# Designing a minibinder against a PNKP phosphatase domain protein

The target is a polynucleotide kinase PNKP phosphatase domain-containing protein.

Target sequence: MDIIFDIDGTLMDIEHRKKFVEQKPKDWNSFREMTSEDTPNLDVFAVAIALQKAGNRILIASGRNKSQRPITLKQLMGQGLVFQEIYLRSDNDYRPDYELKSGMLDQMLEAGYNPTLVFDDRTSVVDMWRSRGLRAVQVAPGDF

Starting minibinder: DAYYIFEFRLKDGDRLRVEVVVEDDDDDDDDDDDEPLDLFIFIKDPKAGEVIIKVLNLDVEEDDDESLQETVAKIVLKLFAELGIDVVELKVLN

In silico complex, binder last:
């Protein structure tokens, strides 16, 4: 089975940097600069790892920029997660997460993946996953 | 952190893309020639879709004539030999 995991607010705790995008104007630069200080949600990682060890393929879909690929790879691999593919936001793609991730699903389907289960925290994205026919597990309150 | 992207050509003509994130342990006072390196290695065959992920913590003896990139490439080649992967060519992509 192909299973999607979100990063921010799902696999990784980002509470310490939410303030930068809850303010007006939003400070995206500071938000991204603090990514290195994120901590893993060990319980969510344990679920992802158990699913992978049971023979499922893990797909990562995140609103993080592609320029953050090295730190993102380190954070995921550092927790022992084996993932089949990772989808990130092109640095010049400013679409909201739900629209961005709907496009990532199209890319997954074109690549021959067939995801049916997803773990995410943001309500707008969870609603989008469900509207595309996936079973979405909302792992935490995602309103920020 | 250092970030390297390699392409390895195999004897059978296939290519593997390898991404390596290298972490120096900045929290330790490490001024010695025997540097501990943490390597986060992501290996993907674009055709087969199989993934190999390795996290290594190594004490690497520094060579004055060798860059960090060269050291990392040698570590990956040694890993491939241990995995039985026969490499004929290496390219640095970044």
């Amino acid at each position: 089975m192909d299973i999607i995991f979100d990063i921010d607010g799902t696999l990784m705790d980002i509470e310490h940097r939410k303030k930068f995008v809850e303010q007006k104007p939003k400070d995206w630069n500071s938000f991204r600069e603090m990514t290195s200080e994120d901590t893993p949600n060990l319980d969510v990682f344990a679920v992802a790892i158990a699913l992978q060890k049971a023979g499922n393929r893990i797909l990562i879909a995140s609103g993080r920029n592609k320029s953050q690929r090295p730190i993102t790879l380190k954070q995921l691999m550092g927790q022992g997660l084996v993932f089949q593919e990772i989808y990130l936001r092109s640095d010049n793609d400013y679409r909201p997460d739900y629209e961005l991730k709907s496009g990532m699903l199209d890319q997954m389907l074109e690549a021959g993946y067939n995801p049916t289960l997803v773990f995410d925290d943001r309500t707008s994205v969870v609603d989008m996953w469900r509207s595309r026919g996936l079973r979405a597990v909302q792992v935490a309150p995602g309103d920020f | 952190d250092a970030y390297y992207i390699f392409e390895f050509r195999l004897k059978d003509g296939d290519r593997l893309r390898v991404e390596v994130v290298v972490e120096d342990d900045d929290d330790d006072d490490d001024d010695d020639d025997d540097e501990p390196l943490d390597l986060f290695i992501f290996i993907k065959d674009p055709k087969a879709g199989e993934v190999i992920i390795k996290v290594l913590n190594l004490d690497v003896e520094e060579d004055d004539d060798e860059s960090l990139q060269e050291t990392v490439a040698k570590i990956v080649l040694k890993l491939f030999a241990e995995l039985g992967i026969d490499v004929v060519e290496l390219k640095v992509l970044n």

All structures and binding changes here come from computation; none has been seen in an experiment.

## The binder's sheet and the target's helix

Design 1 makes Y3K/G49H/I53M in the starting binder, which is the parent until something outscores it. Y3 rests on target P70, G49 forms a backbone hydrogen bond with target Q84, and I53 lies against target M77, V82 and F83. What do these mutations do?

Prediction: The design scores far below the parent, with no reliable placement on the target. Losing the ring at 3 or crowding the backbone contact at 49 could contribute.

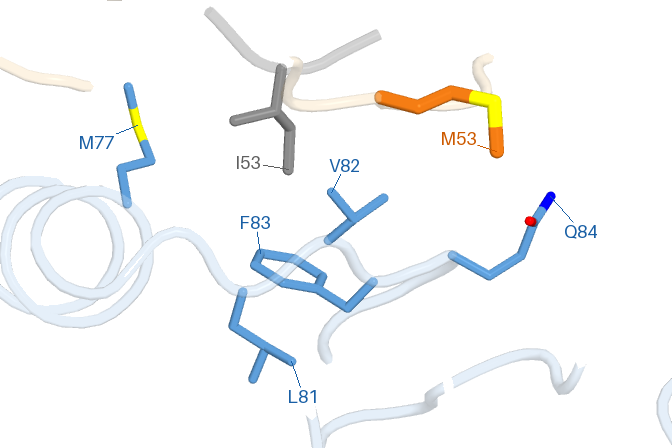
I53M beside target M77 and L81 to Q84, with the old side chain gray, the new one orange and the target blue. Throughout, dashed lines are the polar contacts of just the one model drawn; the text goes by what most predictions agree on, which may be fewer bonds.

Design 2 is Y3V/F40T/I53F. Y3 meets target P70, F40 covers target K74, M77 and G78, and I53 meets target M77, V82 and F83. What if two rings go and another arrives?

Prediction: This is expected to hurt badly, and the pose becomes uncertain. Small, branched valine and threonine probably cover less of the helix than the rings do.

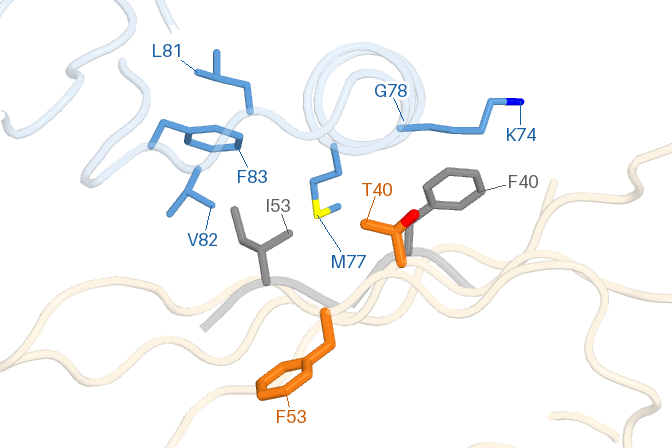
F40T/I53F, overlaid on the parent's pose, near target K74, M77, G78 and L81 to F83.

Design 3, L37A/I53Q, changes a leucine with no steady target contact and the isoleucine against target M77, V82 and F83. How does a polar side chain fare there?

Prediction: The pair is predicted to be neutral, so the parent stays. Q53 keeps all three contacts and adds hydrogen bonds to the backbone of target L81 and F83, which may offset the cost of burying an amide.

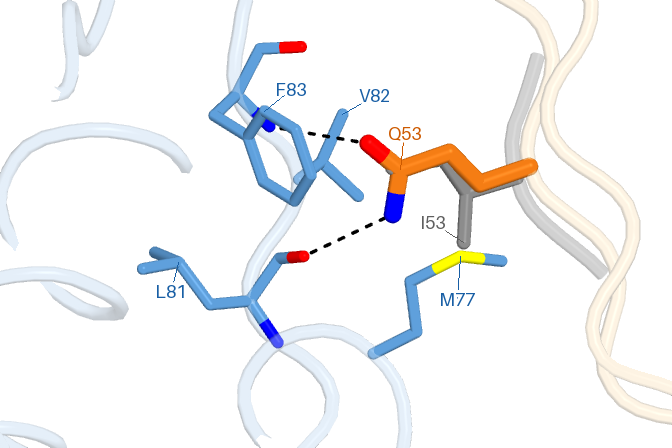
I53Q with target M77, L81, V82 and F83.

Design 4 is F40L/I41K/G49Y. F40 covers target K74, M77 and G78, I41 only grazes target M77, and G49 bonds to target Q84 through its backbone. Which way does the score move?

Prediction: Far below the parent, without a dependable pose. Leucine lacks the flat face of F40, lysine may disturb the binder's core, and tyrosine may not fit where glycine does.

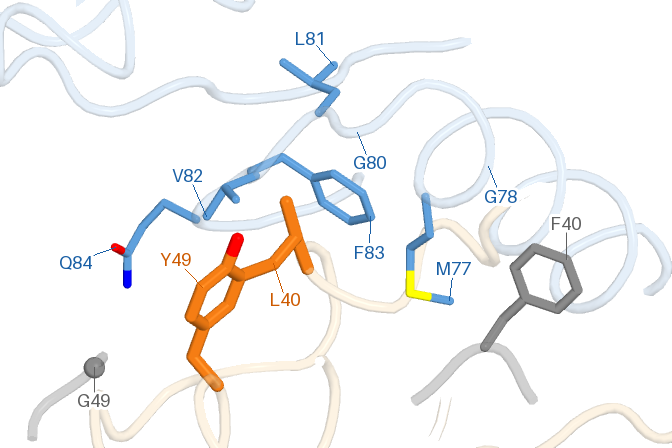
F40L/G49Y, overlaid on the parent's pose, near target M77, G78 and G80 to Q84.

Design 5, D1M/F40Y, replaces the aspartate that forms a salt bridge with target K74 and adds a hydroxyl to the ring over target K74, M77 and G78. What follows?

Prediction: The modelled interaction gets much weaker. M1 lies on target P70 and I71 instead, and Y40 misses target G78. Binder E19 also loses target L73, and binder V21 loses target K74, suggesting a shifted fit along the helix.

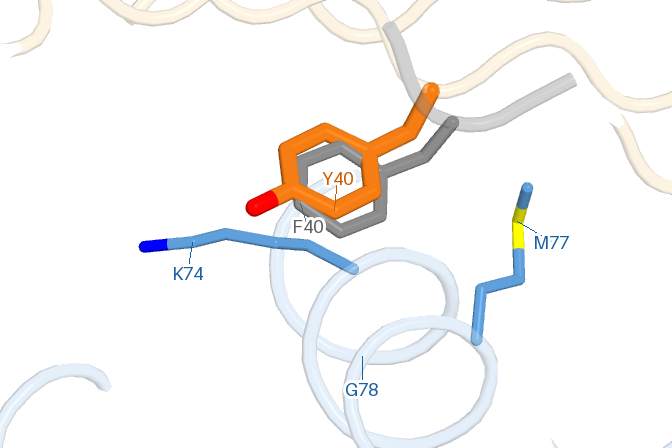
F40Y with target K74, M77 and G78.

Design 6 is Y4F/F40Y. Y4 has no lasting contact with the target, while F40 covers target K74, M77 and G78. What happens with D1 left in place?

Prediction: The pair is predicted to be strongly deleterious. Y40 again touches only target K74 and M77. As the mutation shared with design 5, F40Y seems poorly suited to this parent, although it never appears alone.

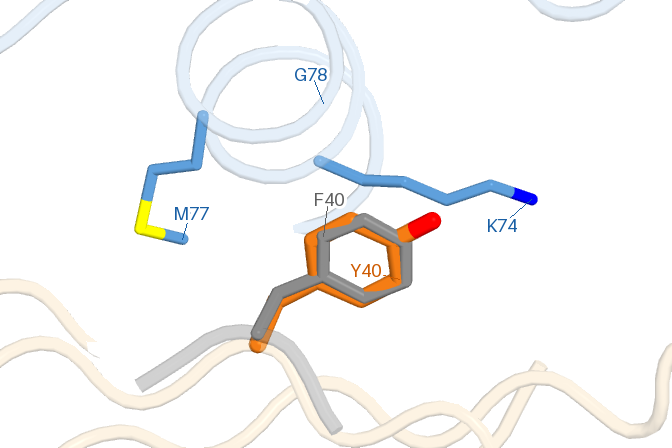
F40Y in design 6, beside target K74, M77 and G78.

Design 7 combines D1M/I53Q. D1 pairs with target K74, and I53 sits against target M77, V82 and F83. How do these mutations behave together?

Prediction: The design scores above the parent and replaces it. M1 lies on target P70 and I71, and Q53 keeps the old packing while bonding to the backbone of target L81 and F83. Binder V21 trades target K74 for L73, and binder K44 gains a hydrogen bond to target Y113. Added nonpolar cover and polar anchoring plausibly outweigh the lost salt bridge, but neither mutation earns the credit alone.

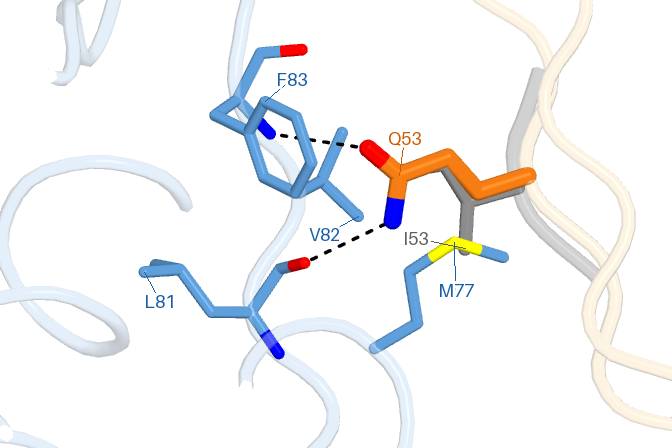
I53Q in design 7, beside target M77, L81, V82 and F83.

## Around target R69, K74 and F83

Design 8 makes E19M/Q53L in the D1M/I53Q parent. E19 forms a salt bridge with target R69 and touches target L73; Q53 bonds to the backbone of target L81 and F83. What do nonpolar replacements do?

Prediction: They are expected to hurt greatly, and no pose can be trusted. Neither side chain can make the old polar bonds, the likely cost.

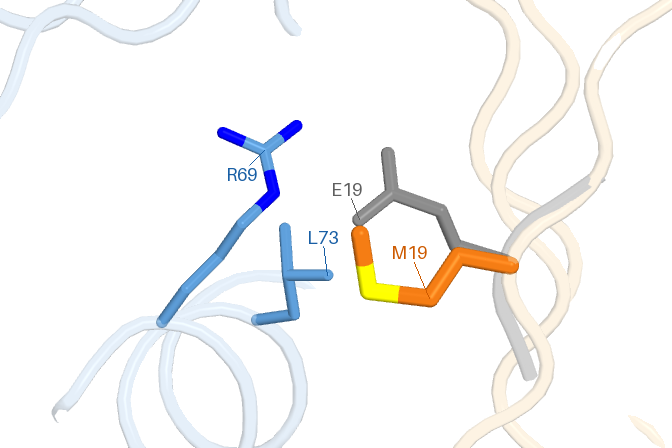
E19M, overlaid on the parent's pose, near target R69 and L73.

Design 9 is Y3A/E19Q/F40M. Y3 rests on target P70, E19 pairs with target R69, and F40 now touches target K74 and M77. How does it compare?

Prediction: It scores far below the parent, its placement unresolved. Glutamine keeps glutamate's shape without its charge, but two rings vanish too, so the causes cannot be separated.

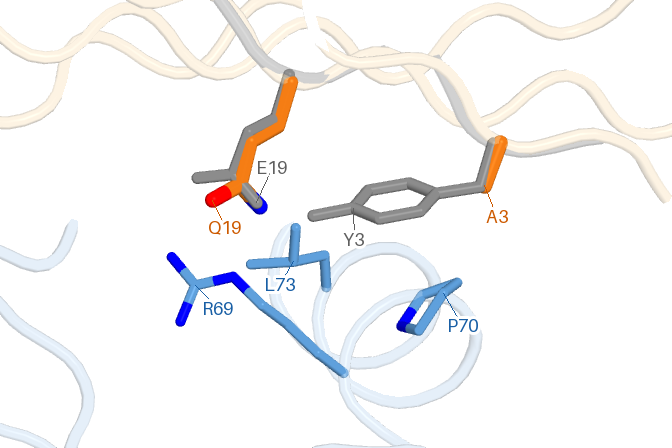
E19Q/Y3A, overlaid on the parent's pose, near target R69, P70 and L73.

Design 10, E19I/E23R, changes the glutamates paired with target R69 and K74, respectively. What is the effect?

Prediction: The change is predicted to be severely deleterious, leaving the binding mode undefined. Both salt bridges become impossible, and R23 would probably repel target K74.

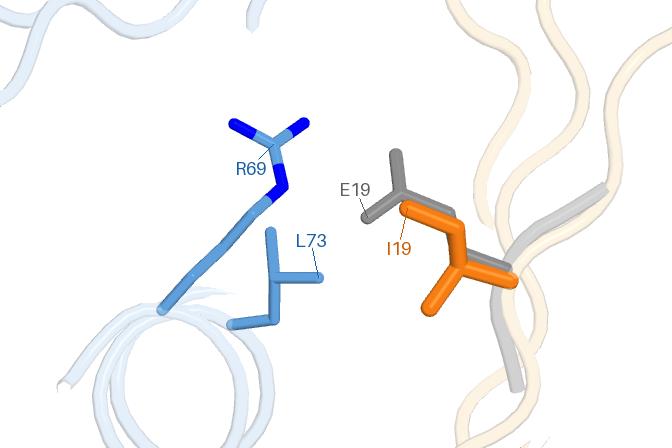
E19I, overlaid on the parent's pose, near target R69 and L73.

Design 11 is F40Y/F42R/F80A. F40 touches target K74 and M77, F42 touches target F83, and F80, in the binder's helix, makes no steady target contact. What comes of replacing three phenylalanines?

Prediction: The modelled interaction gets stronger, and all three mutations enter the parent. Y40 reaches target G78 as well as K74 and M77. R42 lies along target M77 and F83 and hydrogen-bonds to the backbone of target F83 and Q84. Those bonds may outweigh its closeness to the like-charged target R69 and the loss of binder K44's bond to target Y113. No mutation is isolated, but set against designs 5 and 6, this suggests that Y40 depends on its surroundings.

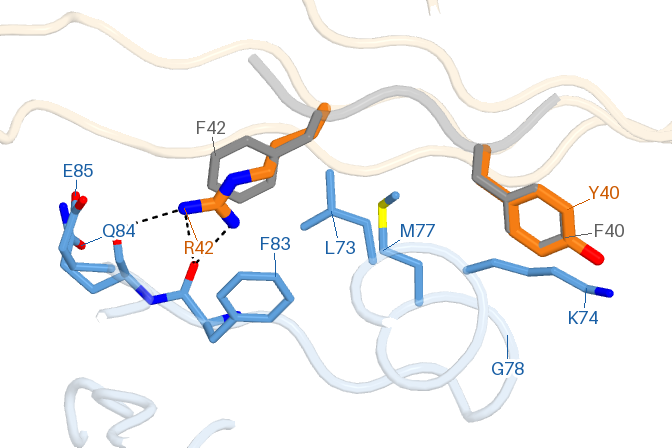
F42R/F40Y among target L73, K74, M77, G78 and F83 to E85.

## The interface and the scaffold behind it

Design 12 adds V88E/V92P to that parent. Both valines lie in the binder's fifth strand, without steady target contacts. What do a charge and a proline do there?

Prediction: The score is essentially unchanged, and the parent stays. Neither newcomer engages the target. Proline often disrupts strands, so this is no assurance about folding.

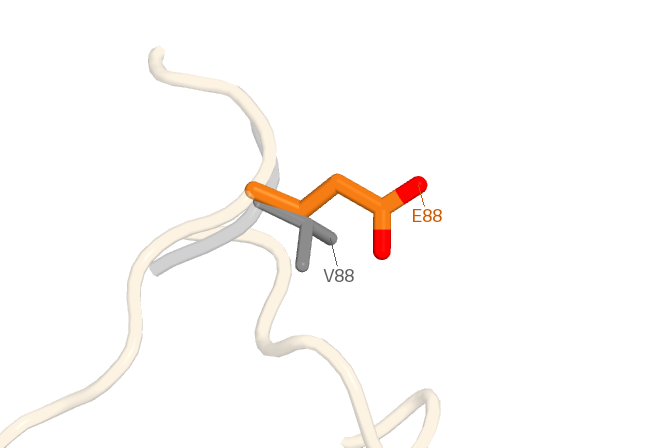
V88E, with no target residue near enough to draw.

Design 13 is E19P/E23K. E19 pairs with target R69 and touches target L73, while E23 pairs with target K74. Where does it land?

Prediction: Far below the parent. P19 still touches target L73 and K23 touches target K74, but both salt bridges are gone. Binder Q53 also loses its packing against target F83, and binder V55 leaves target M77. Contact alone apparently cannot replace complementary charge, though proline may also distort the strand.

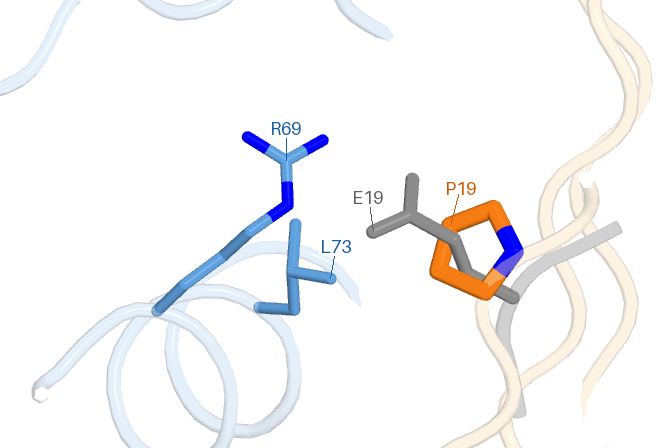
E19P with target R69 and L73.

Design 14, E19D/Y40E, shortens the partner of target R69 and puts an acid in place of the ring over target K74, M77 and G78. How does that play out?

Prediction: It is expected to hurt substantially, and the binder finds no convincing position. Aspartate may fall short of target R69, and a carboxylate is probably poor cover for target M77.

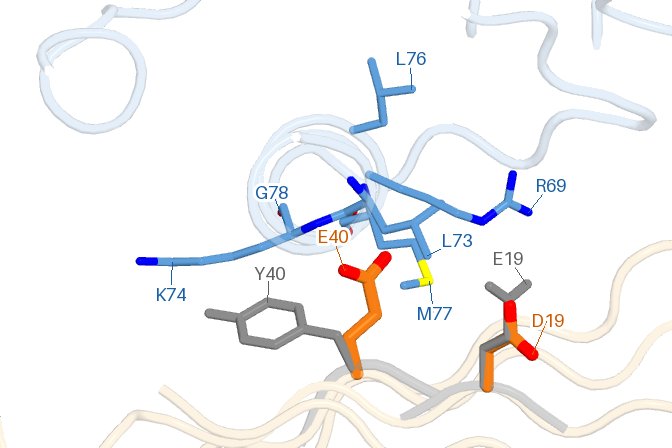
Y40E/E19D, overlaid on the parent's pose, near target R69, L73, K74 and L76 to G78.

Design 15 is R17K/K74E, where K74 is the binder's own helix residue. Neither original side chain steadily touches the target. Do their charges matter?

Prediction: The pair is predicted to be neutral and is not kept. K17 comes near the like-charged target R69, at no evident cost, while binder E74 makes no steady contact.

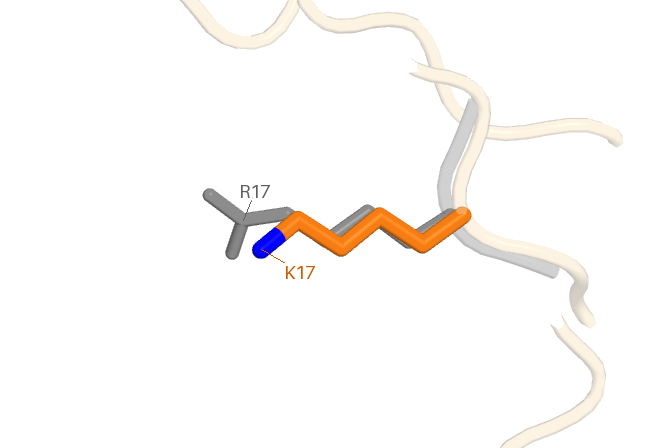
R17K, with no target residue close enough to show.

Design 16 makes E23D/P46L/E70K. Only E23 regularly meets the target, packing and forming a salt bridge with target K74. What does a shorter acid do?

Prediction: The design scores level with the parent, which stays. D23 loses the packing but keeps the salt bridge, suggesting that charge matters more than length here. Binder L46 and K70 remain out of steady contact.

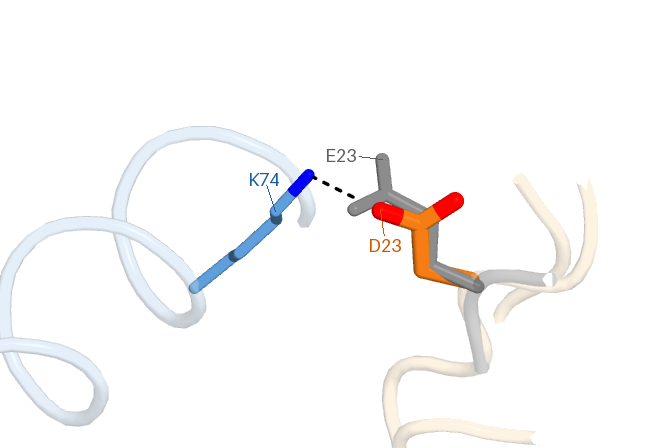
E23D with target K74.

Design 17 is Q53Y/V55D. Q53 touches target M77, V82 and F83 and bonds to the backbone of target L81 and F83; V55 touches target M77. What about a ring and an acid?

Prediction: The modelled interaction gets far weaker. Y53 keeps the packing and the bond to target F83, but loses the bond to target L81. D55 leaves target M77, and binder R42 loses its bond to target F83. A bulky ring and a charge beside methionine probably unsettle this patch.

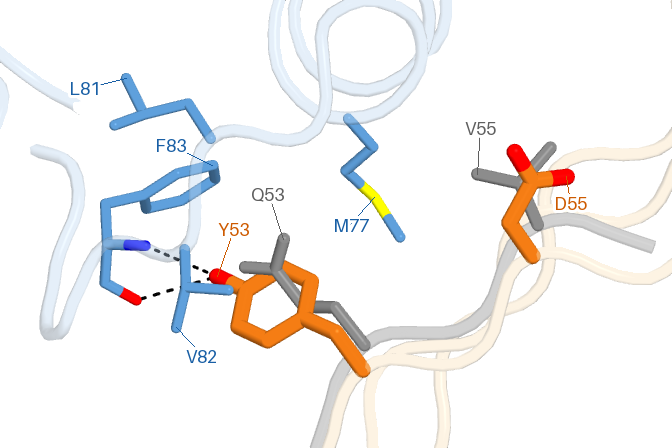
Q53Y/V55D with target M77, L81, V82 and F83.

Design 18, E23D/P36T/P46L, changes the partner of target K74 and two prolines that lack steady target contacts. Does the score shift?

Prediction: Hardly at all, and the parent remains. D23 holds the salt bridge, while neither proline replacement engages the target, which likely explains the tie.

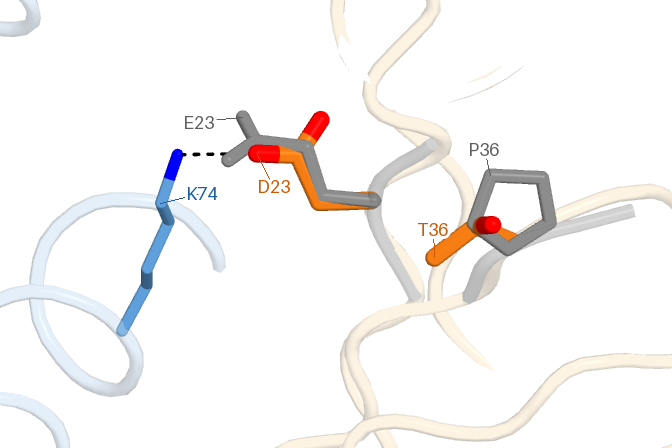
E23D/P36T with target K74.

Design 19 is E23D/L58V. E23 packs and pairs with target K74, whereas L58 has no regular target contact. What results?

Prediction: The mutations are predicted to be neutral and are not carried forward. D23 keeps both the packing and the salt bridge, and V58 makes no steady contact. Either acid seems able to reach the target's flexible lysine.

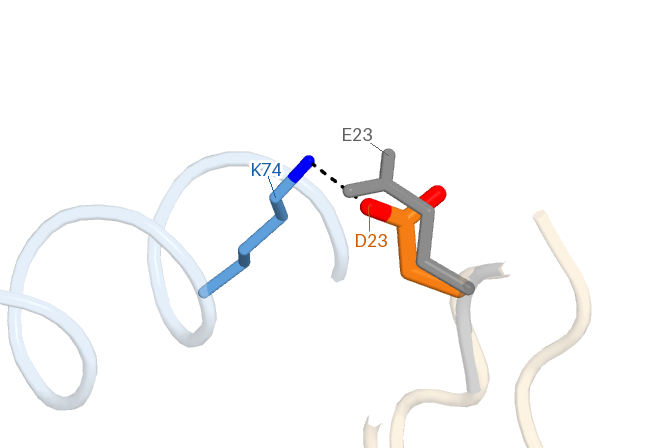
E23D in design 19, beside target K74.

## What this target wants from a binder

The best is design 11, which carries D1M/F40Y/F42R/I53Q/F80A and scores above the start, with a confidently modelled interface.

Final sequence: MAYYIFEFRLKDGDRLRVEVVVEDDDDDDDDDDDEPLDLYIRIKDPKAGEVIQKVLNLDVEEDDDESLQETVAKIVLKLAAELGIDVVELKVLN

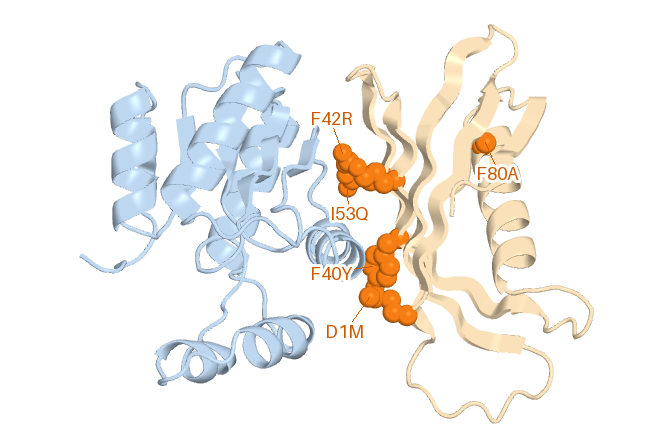
The final complex, with the target pale blue, the binder pale orange and side chains that differ from the start as orange spheres.

The predictions favor nonpolar cover along the target's helix: binder M1, Y3 and V21 around target P70, I71 and L73, an aromatic ring at binder 40 over target K74, M77 and G78, and binder V55 against target M77. Tyrosine at 40 scores well only in the company of the other final mutations.

They also favor acids facing the helix's positive charges: glutamate at binder 19 for target R69, and glutamate or aspartate at 23 for target K74.

At the target's L81 to Q84 loop, they favor long side chains that both pack and hydrogen-bond to backbone, as binder R42 and Q53 do. Beside them, binder G49 and V51 meet target Q84, and binder K44 pairs with target E85.

The predictions argue against replacing E19, a positive charge at 23, losing the ring at 3 or 40, bulk at 49 or 53, and an acid at 55. Each appears only alongside other mutations, so these warnings are inferences. Designs that change only positions without steady target contact are predicted to make little difference.